# Binder notebook: a minibinder against a viral FCP1 homology domain

The target is the FCP1 homology domain-containing protein from Dishui Lake phycodnavirus 4; the chain used here may be one domain of it. Domains of this family are best known from phosphatases, enzymes that remove phosphate groups.

Target sequence: MNRVAIDIDETLVHFLPNLAKYHGRHLPSGKYSYVYRNIFDIPEHKSRKMVLDFYNSEEFYNLKPIIGARKKLEEIRKKAHKVYVVSGRQDVVREKSELWLETYFPGIFDDLILTNSYTIDEIPKVEICKSLKIDTIIDDDYKVCLECMRNGVKPYNYTHYPMYPWTSESDLSLLNWHSLEVK

The binder is a 65-residue minibinder with two helices and a short strand region between them.

Starting binder sequence: MTEEEIKKLLKDVIEEMRFYLGNGPTVQAGRDGTTYFVKNEEELIEVAKIITEEIAKEIDEKESR

This is the structural model for those sequences.
Amino acid sequence: MNRVAIDIDETLVHFLPNLAKYHGRHLPSGKYSYVYRNIFDIPEHKSRKMVLDFYNSEEFYNLKPIIGARKKLEEIRKKAHKVYVVSGRQDVVREKSELWLETYFPGIFDDLILTNSYTIDEIPKVEICKSLKIDTIIDDDYKVCLECMRNGVKPYNYTHYPMYPWTSESDLSLLNWHSLEVK
Amino acid sequence: MTEEEIKKLLKDVIEEMRFYLGNGPTVQAGRDGTTYFVKNEEELIEVAKIITEEIAKEIDEKESR
């Protein structure tokens, strides 16, 4: 791996469970799609407000990385020429995200690319991968992984353990950071 | 996983959690959605052992398939 793209939410950090906890909400049991309005059974504009309120909280600032990510990314940094964060977060949270990444992954990432998911400014991650000549992507979104694979990018679909409710086991699955072999 | 591999994993988990604790109390998700609140060294060691066992179990289960 030489030019690597790394997701933030659900790949470097457990975002959804902490968002729900912050708002005193329970997550559904069983399988579900990663769509906040459906998860919380609320209108889209309220789901966006939930996220914006969380972005401004101390709980968001104090999120900690998934165990194993930092040490494995240090290995990736030594091997790779470029390591980018490519995230669906919105521009409003850029500065907070940059501070968080430098705090917990000092010296690892070359840049933060925000794709502004769920807005009119959204850019597909596969287009970012083409532009930056990414050869490897690590992302919890299976559709993103599959689309990138079809475009010559080696995907690792981070599913966590035993498995995120919105994911299914596949040949692309990465269940924990410790098992990733840096080649 | 061998006993030596588990000991190394535990050491790595402890080291990582100490780094996070230096930046304030941490909430870490484990297997099955369980969350752990860690605010001091004693809790850190207890949770690190749990997380290490969960990761080792996941690795062993995948290898047995």

Everything below, structures and outcomes alike, is computed by a structure prediction model; no experiment has checked any of it.

The target site is mixed in character. One side holds the loop residues Lys64, Pro65, Ile66, Ile67 and Gly68, followed by the basic helix residues Arg70 and Lys71, with Tyr104 and Pro106 close by. The other side holds His160, Tyr161, Leu175, Asn176 and His178. In the starting model, the binder's first helix lies mainly over the first side and its second helix mainly over the other. Each candidate below carries two mutations and is compared with the incumbent, the best design so far.

## 1. Q28F/E54Q

Gln28 sits on the binder's strand and rests against target Ile67. Glu54, on the second helix, lies against target Tyr161. The candidate makes the first aromatic and removes the second's charge.

It comes out ahead in the prediction, by a plain margin, and becomes the incumbent. Oddly, neither Phe28 nor Gln54 holds a lasting contact with the target. The gains appear elsewhere: binder Glu16 now reaches Arg70, and Phe19 reaches Pro106. The contacts do not show how the mutations bring this about.

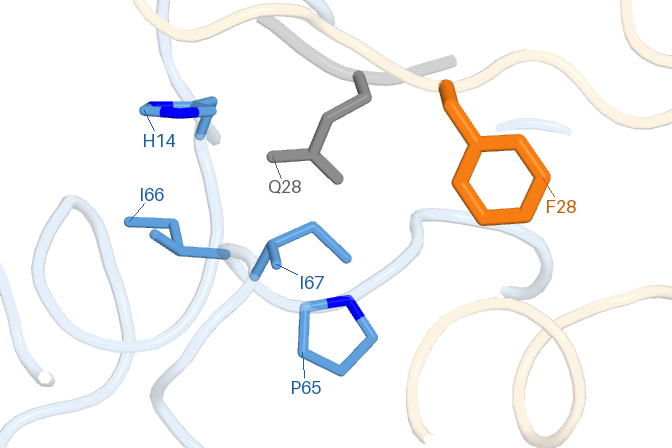
Close-up of Q28F near target residues His14, Pro65, Ile66 and Ile67, with the old side chain in gray, the new one in orange and the target's residues in blue. The close-ups each come from a single predicted structure, whose polar contacts are dashed; the discussion ignores those that don't recur across predictions.

## 2. F19Y/E58A

Phe19, on the first helix, sits against target Arg70, Tyr104 and Pro106. Glu58, on the second, lies against Tyr161 and hydrogen-bonds to Asn176. The mutations add a hydroxyl to the first and cut the second back to a methyl group.

The candidate is predicted to bind far more weakly, so the incumbent stays. Tyr19 keeps only Arg70; Ala58 still touches Tyr161, and Leu175 too, but its side chain cannot hydrogen-bond to Asn176. That lost bond may contribute, though the pair cannot be separated.

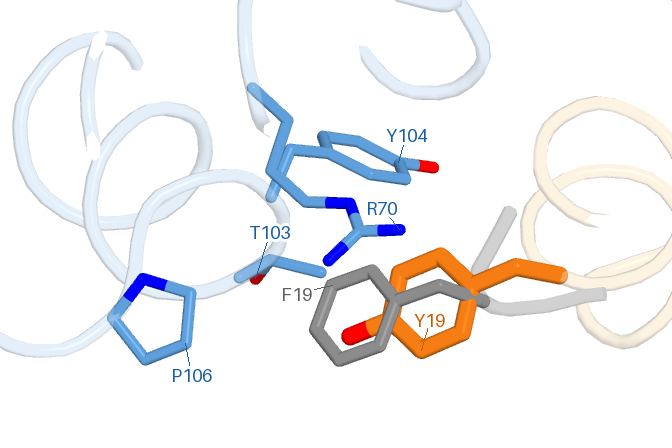
Close-up of F19Y with target residues Arg70, Thr103, Tyr104 and Pro106.

## 3. F28E/D60N

Neither Phe28, on the strand, nor Asp60, on the second helix, has a lasting target contact in the incumbent. F28E brings in a negative charge, and D60N takes one away.

This pair is computed to be strongly unfavorable, and the incumbent is unchanged. Glu28 now lies against target Ile67, while Asn60 still touches nothing steadily. A charged group beside a greasy isoleucine is a poor match, which may be part of the cost. Binder Glu16 also loses its hold on Arg70.

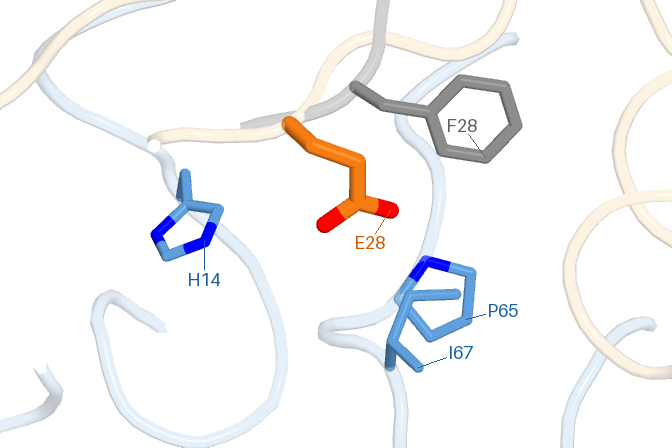
Close-up of F28E with target residues His14, Pro65 and Ile67, the old binder laid onto the new pose.

## 4. E15F/K62Y

Glu15, on the first helix, only grazes target Lys71. Lys62, near the end of the second, grazes Ser173 and Leu175. Both charged side chains become aromatic.

The candidate comes out behind, plainly though not drastically, and the incumbent is kept. Tyr62 gains a firmer contact with Leu175, but Phe15 merely brushes Arg70. One likely factor is the loss of Glu15's negative charge beside a basic stretch of the target.

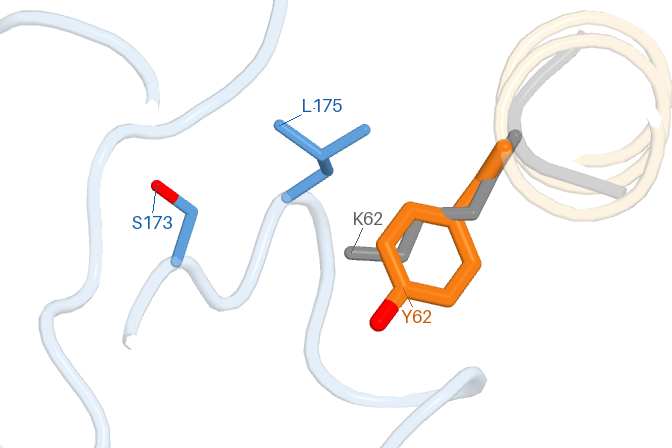
Close-up of K62Y with target residues Ser173 and Leu175.

## 5. V13Q/Y20I

Val13 rests on target Ile67. Tyr20, further along the same helix, covers Pro65, Ile67, Arg70 and Tyr104. Here the small greasy residue becomes polar, and the aromatic one becomes aliphatic.

The prediction puts this candidate far behind, and the incumbent holds. Gln13 trades Ile67 for a hydrogen bond to His178. Ile20 keeps Pro65 and Tyr104 and picks up Lys64, but loses Ile67 and Arg70. Both mutations thus give up contact with Ile67, a plausible reason for the drop, even though Glu16 gains a salt bridge with Arg70.

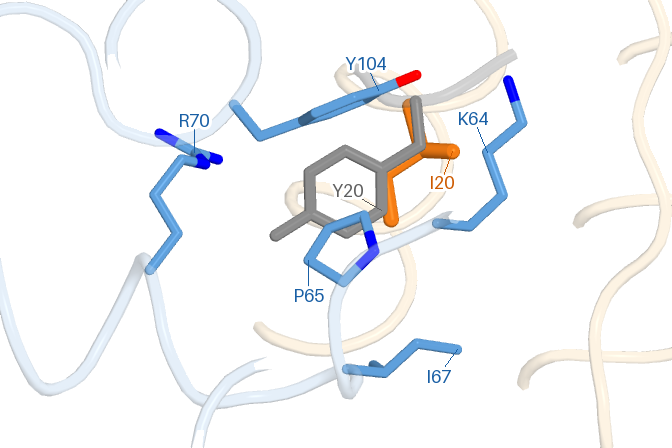
Close-up of Y20I with target residues Lys64, Pro65, Ile67, Arg70 and Tyr104.

## 6. E15G/E58M

Glu15 grazes target Lys71, and Glu58 pairs its contact on Tyr161 with a hydrogen bond to Asn176. The candidate strips the first of its side chain and gives the second a long, nonpolar one.

It is expected to hurt badly, and the incumbent remains. Gly15 touches nothing steadily. Met58 spreads over Tyr161, Leu175 and Asn176, more surface than Glu58 covers, yet it cannot hydrogen-bond to Asn176. Greasy contact may not repay that loss.

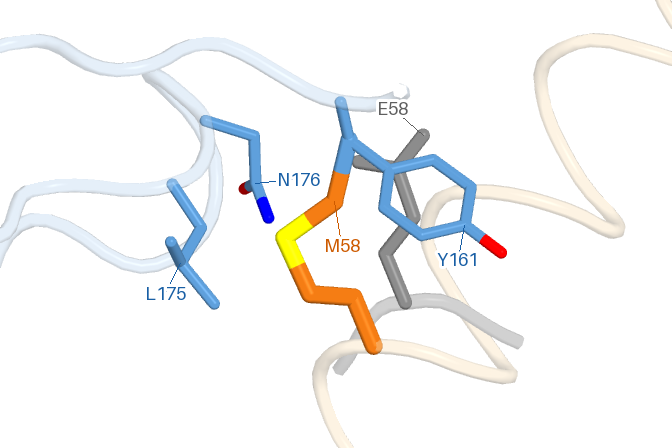
Close-up of E58M with target residues Tyr161, Leu175 and Asn176.

## 7. F19Y/I55E

Phe19 again starts from its place against target Arg70, Tyr104 and Pro106. Ile55, on the second helix, rests on His178. The mutations add a hydroxyl at one site and a negative charge at the other.

The candidate is predicted to bind far more weakly; the incumbent carries on. The model finds no placement it can trust, so no new contacts can be read. Putting a charge where a nonpolar side chain was making contact is one possible cause.

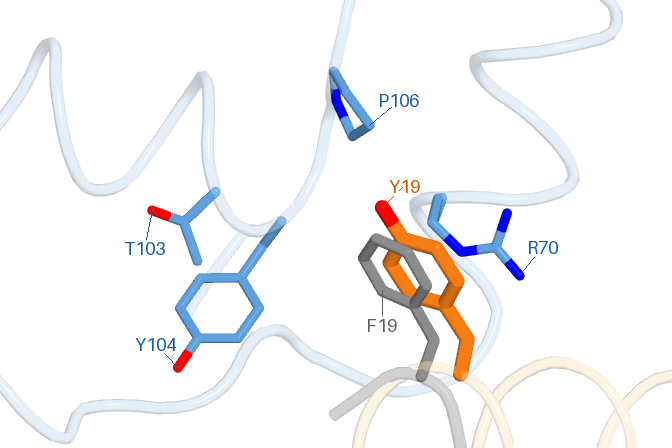
Close-up of F19Y with target residues Arg70, Thr103, Tyr104 and Pro106.

## 8. R31M/E61D

Arg31 lies in a binder loop. Its backbone hydrogen-bonds to target His160, and its side chain to the backbone of Leu175. Glu61, on the second helix, hydrogen-bonds to Tyr161. Arg31 becomes nonpolar, while Glu61 keeps its charge but gets shorter.

Far behind the incumbent in the prediction, this candidate is not carried forward. Its interface is left unresolved. Methionine cannot supply arginine's side-chain hydrogen bond, which probably counts against it; the share due to E61D is unknown.

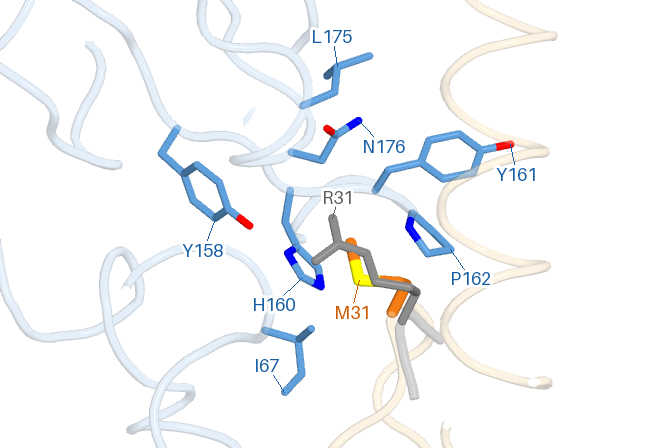
Close-up of R31M with target residues Ile67, Tyr158, His160, Tyr161, Pro162, Leu175 and Asn176.

## 9. T26I/K62R

Thr26, on the strand, lies against target Lys64, and Lys62 grazes Ser173 and Leu175. The first mutation swaps a polar side chain for a greasy one; the second keeps the positive charge.

The result is computed to be strongly unfavorable, and the incumbent stands. Locally little changes: Ile26 still touches Lys64, and Arg62 still grazes Ser173. Elsewhere Glu16 loses Arg70 and Phe19 loses Pro106, while Asn23 gains contacts with Lys64 and Tyr104. The contacts at the mutated sites do not explain so large a drop.

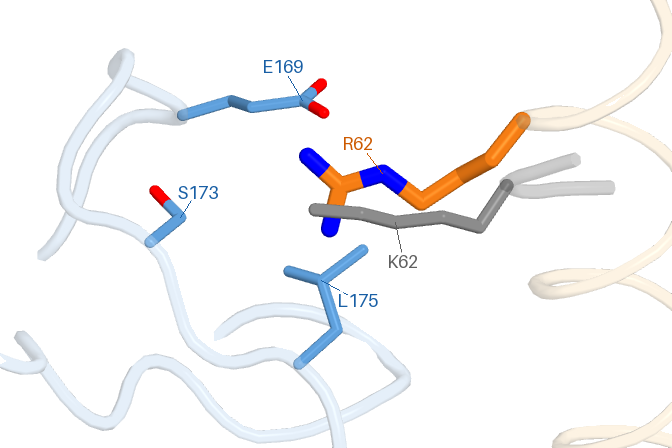
Close-up of K62R with target residues Glu169, Ser173 and Leu175.

## 10. E58I/K62E

Glu58 lies on target Tyr161 and hydrogen-bonds to Asn176; Lys62, one helical turn on, grazes Ser173 and Leu175. The candidate makes the first nonpolar and reverses the charge of the second.

It comes out far behind, leaving the incumbent in place. Glu62 does form hydrogen bonds to Asn176 and Ser179, and Ile58 keeps contact with Tyr161 and Asn176. But Glu16, far from either mutation in sequence, loses its hold on Arg70. New polar contacts at position 62 evidently do not offset the other changes in this model.

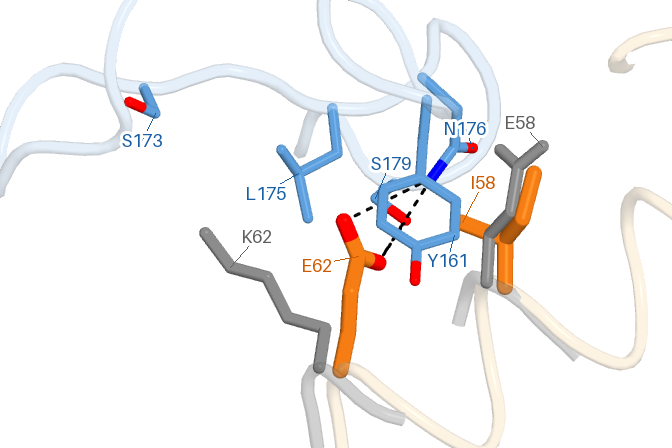
Close-up of E58I and K62E with target residues Tyr161, Ser173, Leu175, Asn176 and Ser179.

## 11. E16Q/I55L

Glu16 touches target Ile67, Gly68 and Arg70, and its side chain hydrogen-bonds to the backbone of Gly68 and Arg70. Ile55 rests on His178. Both mutations are mild: one removes a charge while staying polar, and the other reshapes a greasy side chain.

Mild or not, the pair is expected to hurt severely, and the incumbent is retained. No reliable placement emerges. Glutamine can still hydrogen-bond, so the missing negative charge near Arg70 is a reasonable suspect, but I55L may share the blame.

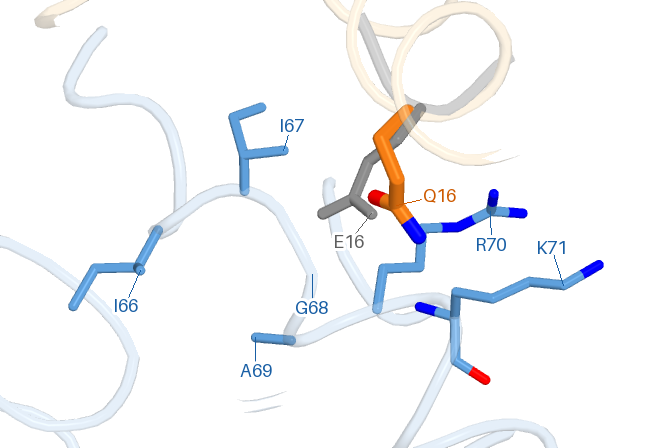
Close-up of E16Q with target residues Ile66, Ile67, Gly68, Ala69, Arg70 and Lys71, the variant laid onto the earlier design's pose.

## 12. R31L/E58D

Arg31 holds target His160 through its backbone and the backbone of Leu175 through its side chain. Glu58 touches Tyr161 and hydrogen-bonds to Asn176. Leucine removes the first charge; aspartate keeps the second on a shorter side chain.

The candidate is predicted to bind far more weakly than the incumbent, which stays. The modelled interface is too uncertain to read. As with methionine, leucine cannot replace arginine's side-chain hydrogen bond, a likely part of the loss.

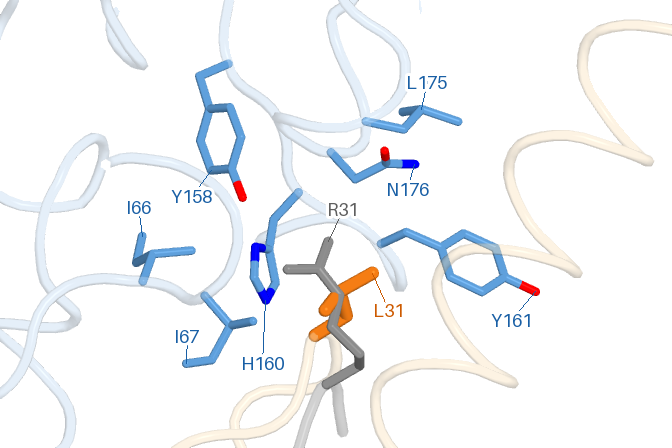
Close-up of R31L with target residues Ile66, Ile67, Tyr158, His160, Tyr161, Leu175 and Asn176.

## 13. F19Y/E58Y

Phe19 faces target Arg70, Tyr104 and Pro106, while Glu58 touches Tyr161 and hydrogen-bonds to Asn176. Tyrosine goes in at both positions.

In the prediction the double tyrosine falls far behind, and the incumbent keeps its place. Again there is no dependable pose, hence no new contacts to compare. At position 58 the mutation replaces a small charged group with a bulky ring, which may be hard to fit.

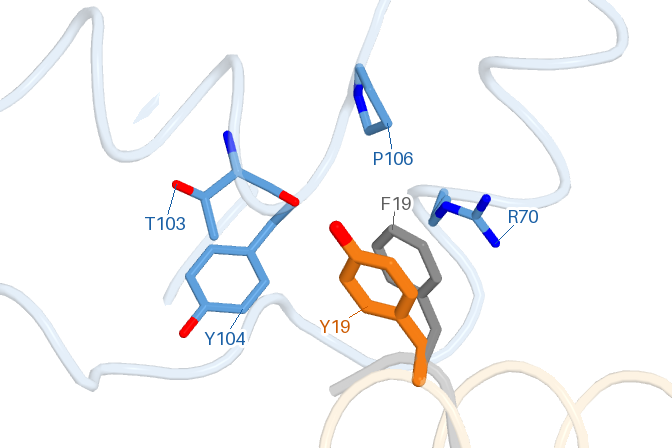
Close-up of F19Y with target residues Arg70, Thr103, Tyr104 and Pro106, the variant laid onto the earlier design's pose.

## 14. Y20F/R31D

Tyr20 covers target Pro65, Ile67, Arg70 and Tyr104. Arg31 bonds to His160 through its backbone and to the backbone of Leu175 through its side chain. One mutation removes only a hydroxyl; the other turns a positive charge negative.

This is computed to be strongly unfavorable, and the incumbent is untouched. The model gives no trustworthy interface. The charge reversal at position 31 is the more drastic change and a plausible cause, but Y20F is not cleared.

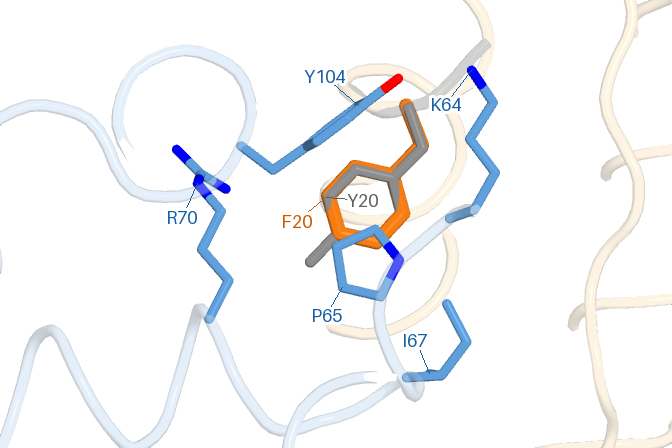
Close-up of Y20F with target residues Lys64, Pro65, Ile67, Arg70 and Tyr104.

## 15. D12E/V13W

Asp12 forms a salt bridge with target Lys71, and its neighbor Val13 rests on Ile67. The candidate lengthens the acid and puts a large aromatic ring in place of the small valine.

It is expected to hurt badly, so the incumbent continues. The binder's placement is left unsettled. Since glutamate keeps the negative charge, the greater bulk at position 13 is a natural suspect, though nothing isolates it.

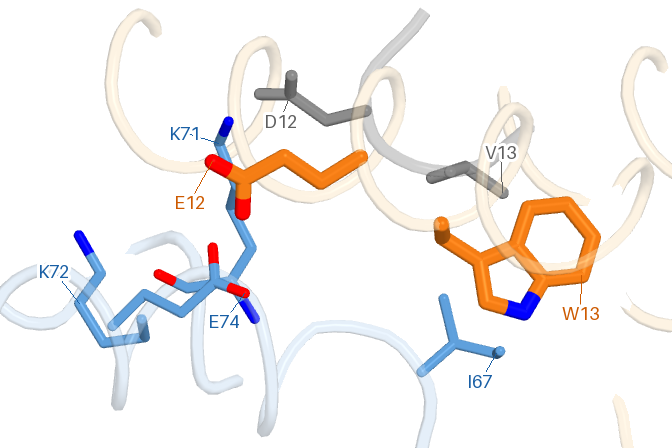
Close-up of V13W and D12E with target residues Ile67, Lys71, Lys72 and Glu74, the variant laid onto the earlier design's pose.

## 16. A29E/I59E

Ala29, on the strand, has no lasting target contact. Ile59, on the second helix, grazes Asn176, His178 and Ser179. Both become glutamate.

The candidate is predicted to bind more tightly, by a plain margin, and becomes the incumbent. Glu59 hydrogen-bonds to Asn176 and lies against His178 and Ser179; Glu29 grazes His14, Asn18 and Lys21. Binder Glu16 gives up its contact with Gly68 and its bond to the backbone of Arg70, so the gain has a price. An acid probably suits the polar surface near position 59 better than isoleucine does, but the two mutations are untested apart.

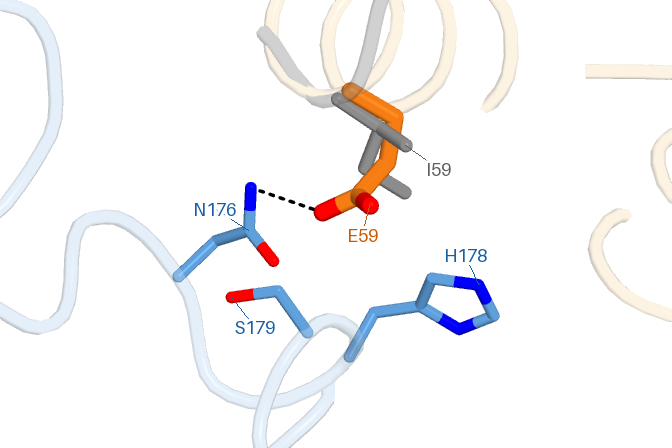
Close-up of I59E with target residues Asn176, His178 and Ser179.

## 17. M1Q/E58F

Met1, at the start of the chain, grazes target His178. Glu58 still lies on Tyr161 and hydrogen-bonds to Asn176. The first becomes polar and the second aromatic.

The new incumbent survives, as this candidate comes out far behind. Gln1 has no steady contact. Phe58 covers Tyr161, Leu175 and Asn176, and Arg31 now hydrogen-bonds to Asn176 and the backbone of Tyr161, though its own backbone lets go of His160. Phenylalanine cannot make Glu58's hydrogen bond, which may matter more than its added contact.

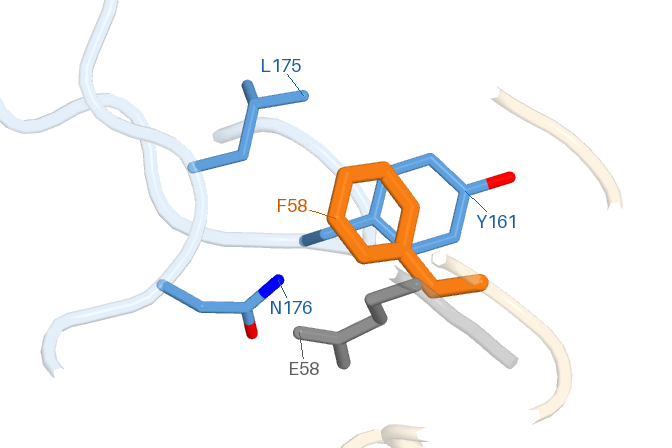
Close-up of E58F with target residues Tyr161, Leu175 and Asn176.

## 18. E16M/E58Y

Glu16 touches target Ile67 and Arg70 and hydrogen-bonds to the backbone of Gly68. Glu58 has its usual contacts with Tyr161 and Asn176. The candidate replaces both acids with uncharged side chains.

It is predicted to bind far more weakly, and the incumbent stays. No pose can be relied on. Methionine offers neither a negative charge for Arg70 nor a side-chain hydrogen bond for Gly68, a likely handicap.

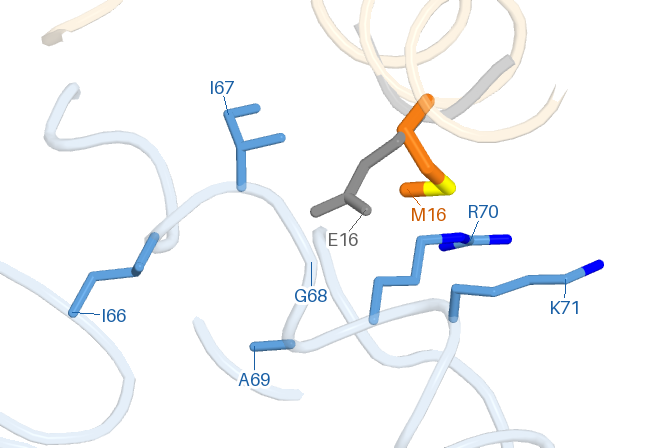
Close-up of E16M with target residues Ile66, Ile67, Gly68, Ala69, Arg70 and Lys71, the variant laid onto the earlier design's pose.

## The final design

The best design is the incumbent from candidate 16, which carries Q28F/A29E/E54Q/I59E relative to the start and is predicted to bind far more tightly than it.

Final binder sequence: MTEEEIKKLLKDVIEEMRFYLGNGPTVFEGRDGTTYFVKNEEELIEVAKIITEQIAKEEDEKESR

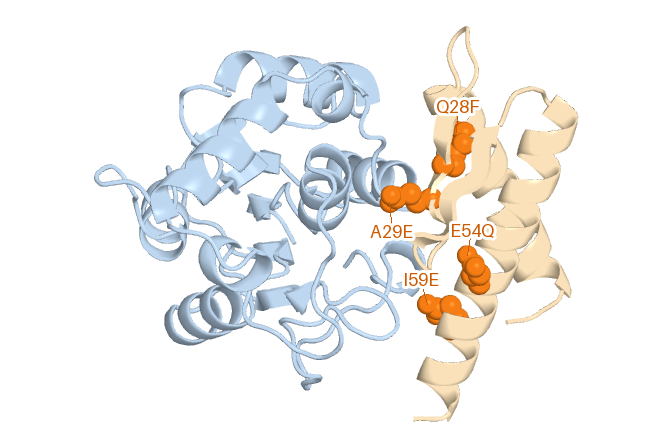
The whole final complex, with the target in pale blue, the binder in pale orange and the side chains that differ from the start as orange spheres.

## What this target wants from a binder

Mutations always came in pairs, so these lessons are what the predictions favor, not proven single effects.

On the first helix, the predictions favor an acid at position 12 for target Lys71, a small nonpolar residue at 13 for Ile67, and glutamate at 16, beside Gly68 and Arg70. Phenylalanine at 19 and tyrosine at 20 cover the patch formed by Pro65, Ile67, Arg70 and Tyr104. Every candidate that alters one of these positions falls far behind, even with changes as small as F19Y or Y20F.

Across the site, arginine at 31 serves His160 and Leu175, and nonpolar, aspartate and other replacements there all fare badly in their pairs. Glutamate at 58 is the most tested choice: alanine, methionine, isoleucine, aspartate, tyrosine and phenylalanine all accompany large predicted losses. Extra greasy contact with Tyr161 and Leu175 does not rescue them. Isoleucine at 55 suits His178, and glutamate at 59 suits Asn176 and its neighbors.

The strand is harder to read. Phenylalanine at 28 and glutamate at 29 belong to favored pairs, yet neither holds a firm contact.

The things to avoid are losing acids that face Arg70, Lys71 or Asn176, placing polar or oversized side chains over Ile67, and trading a specific hydrogen bond for more greasy surface.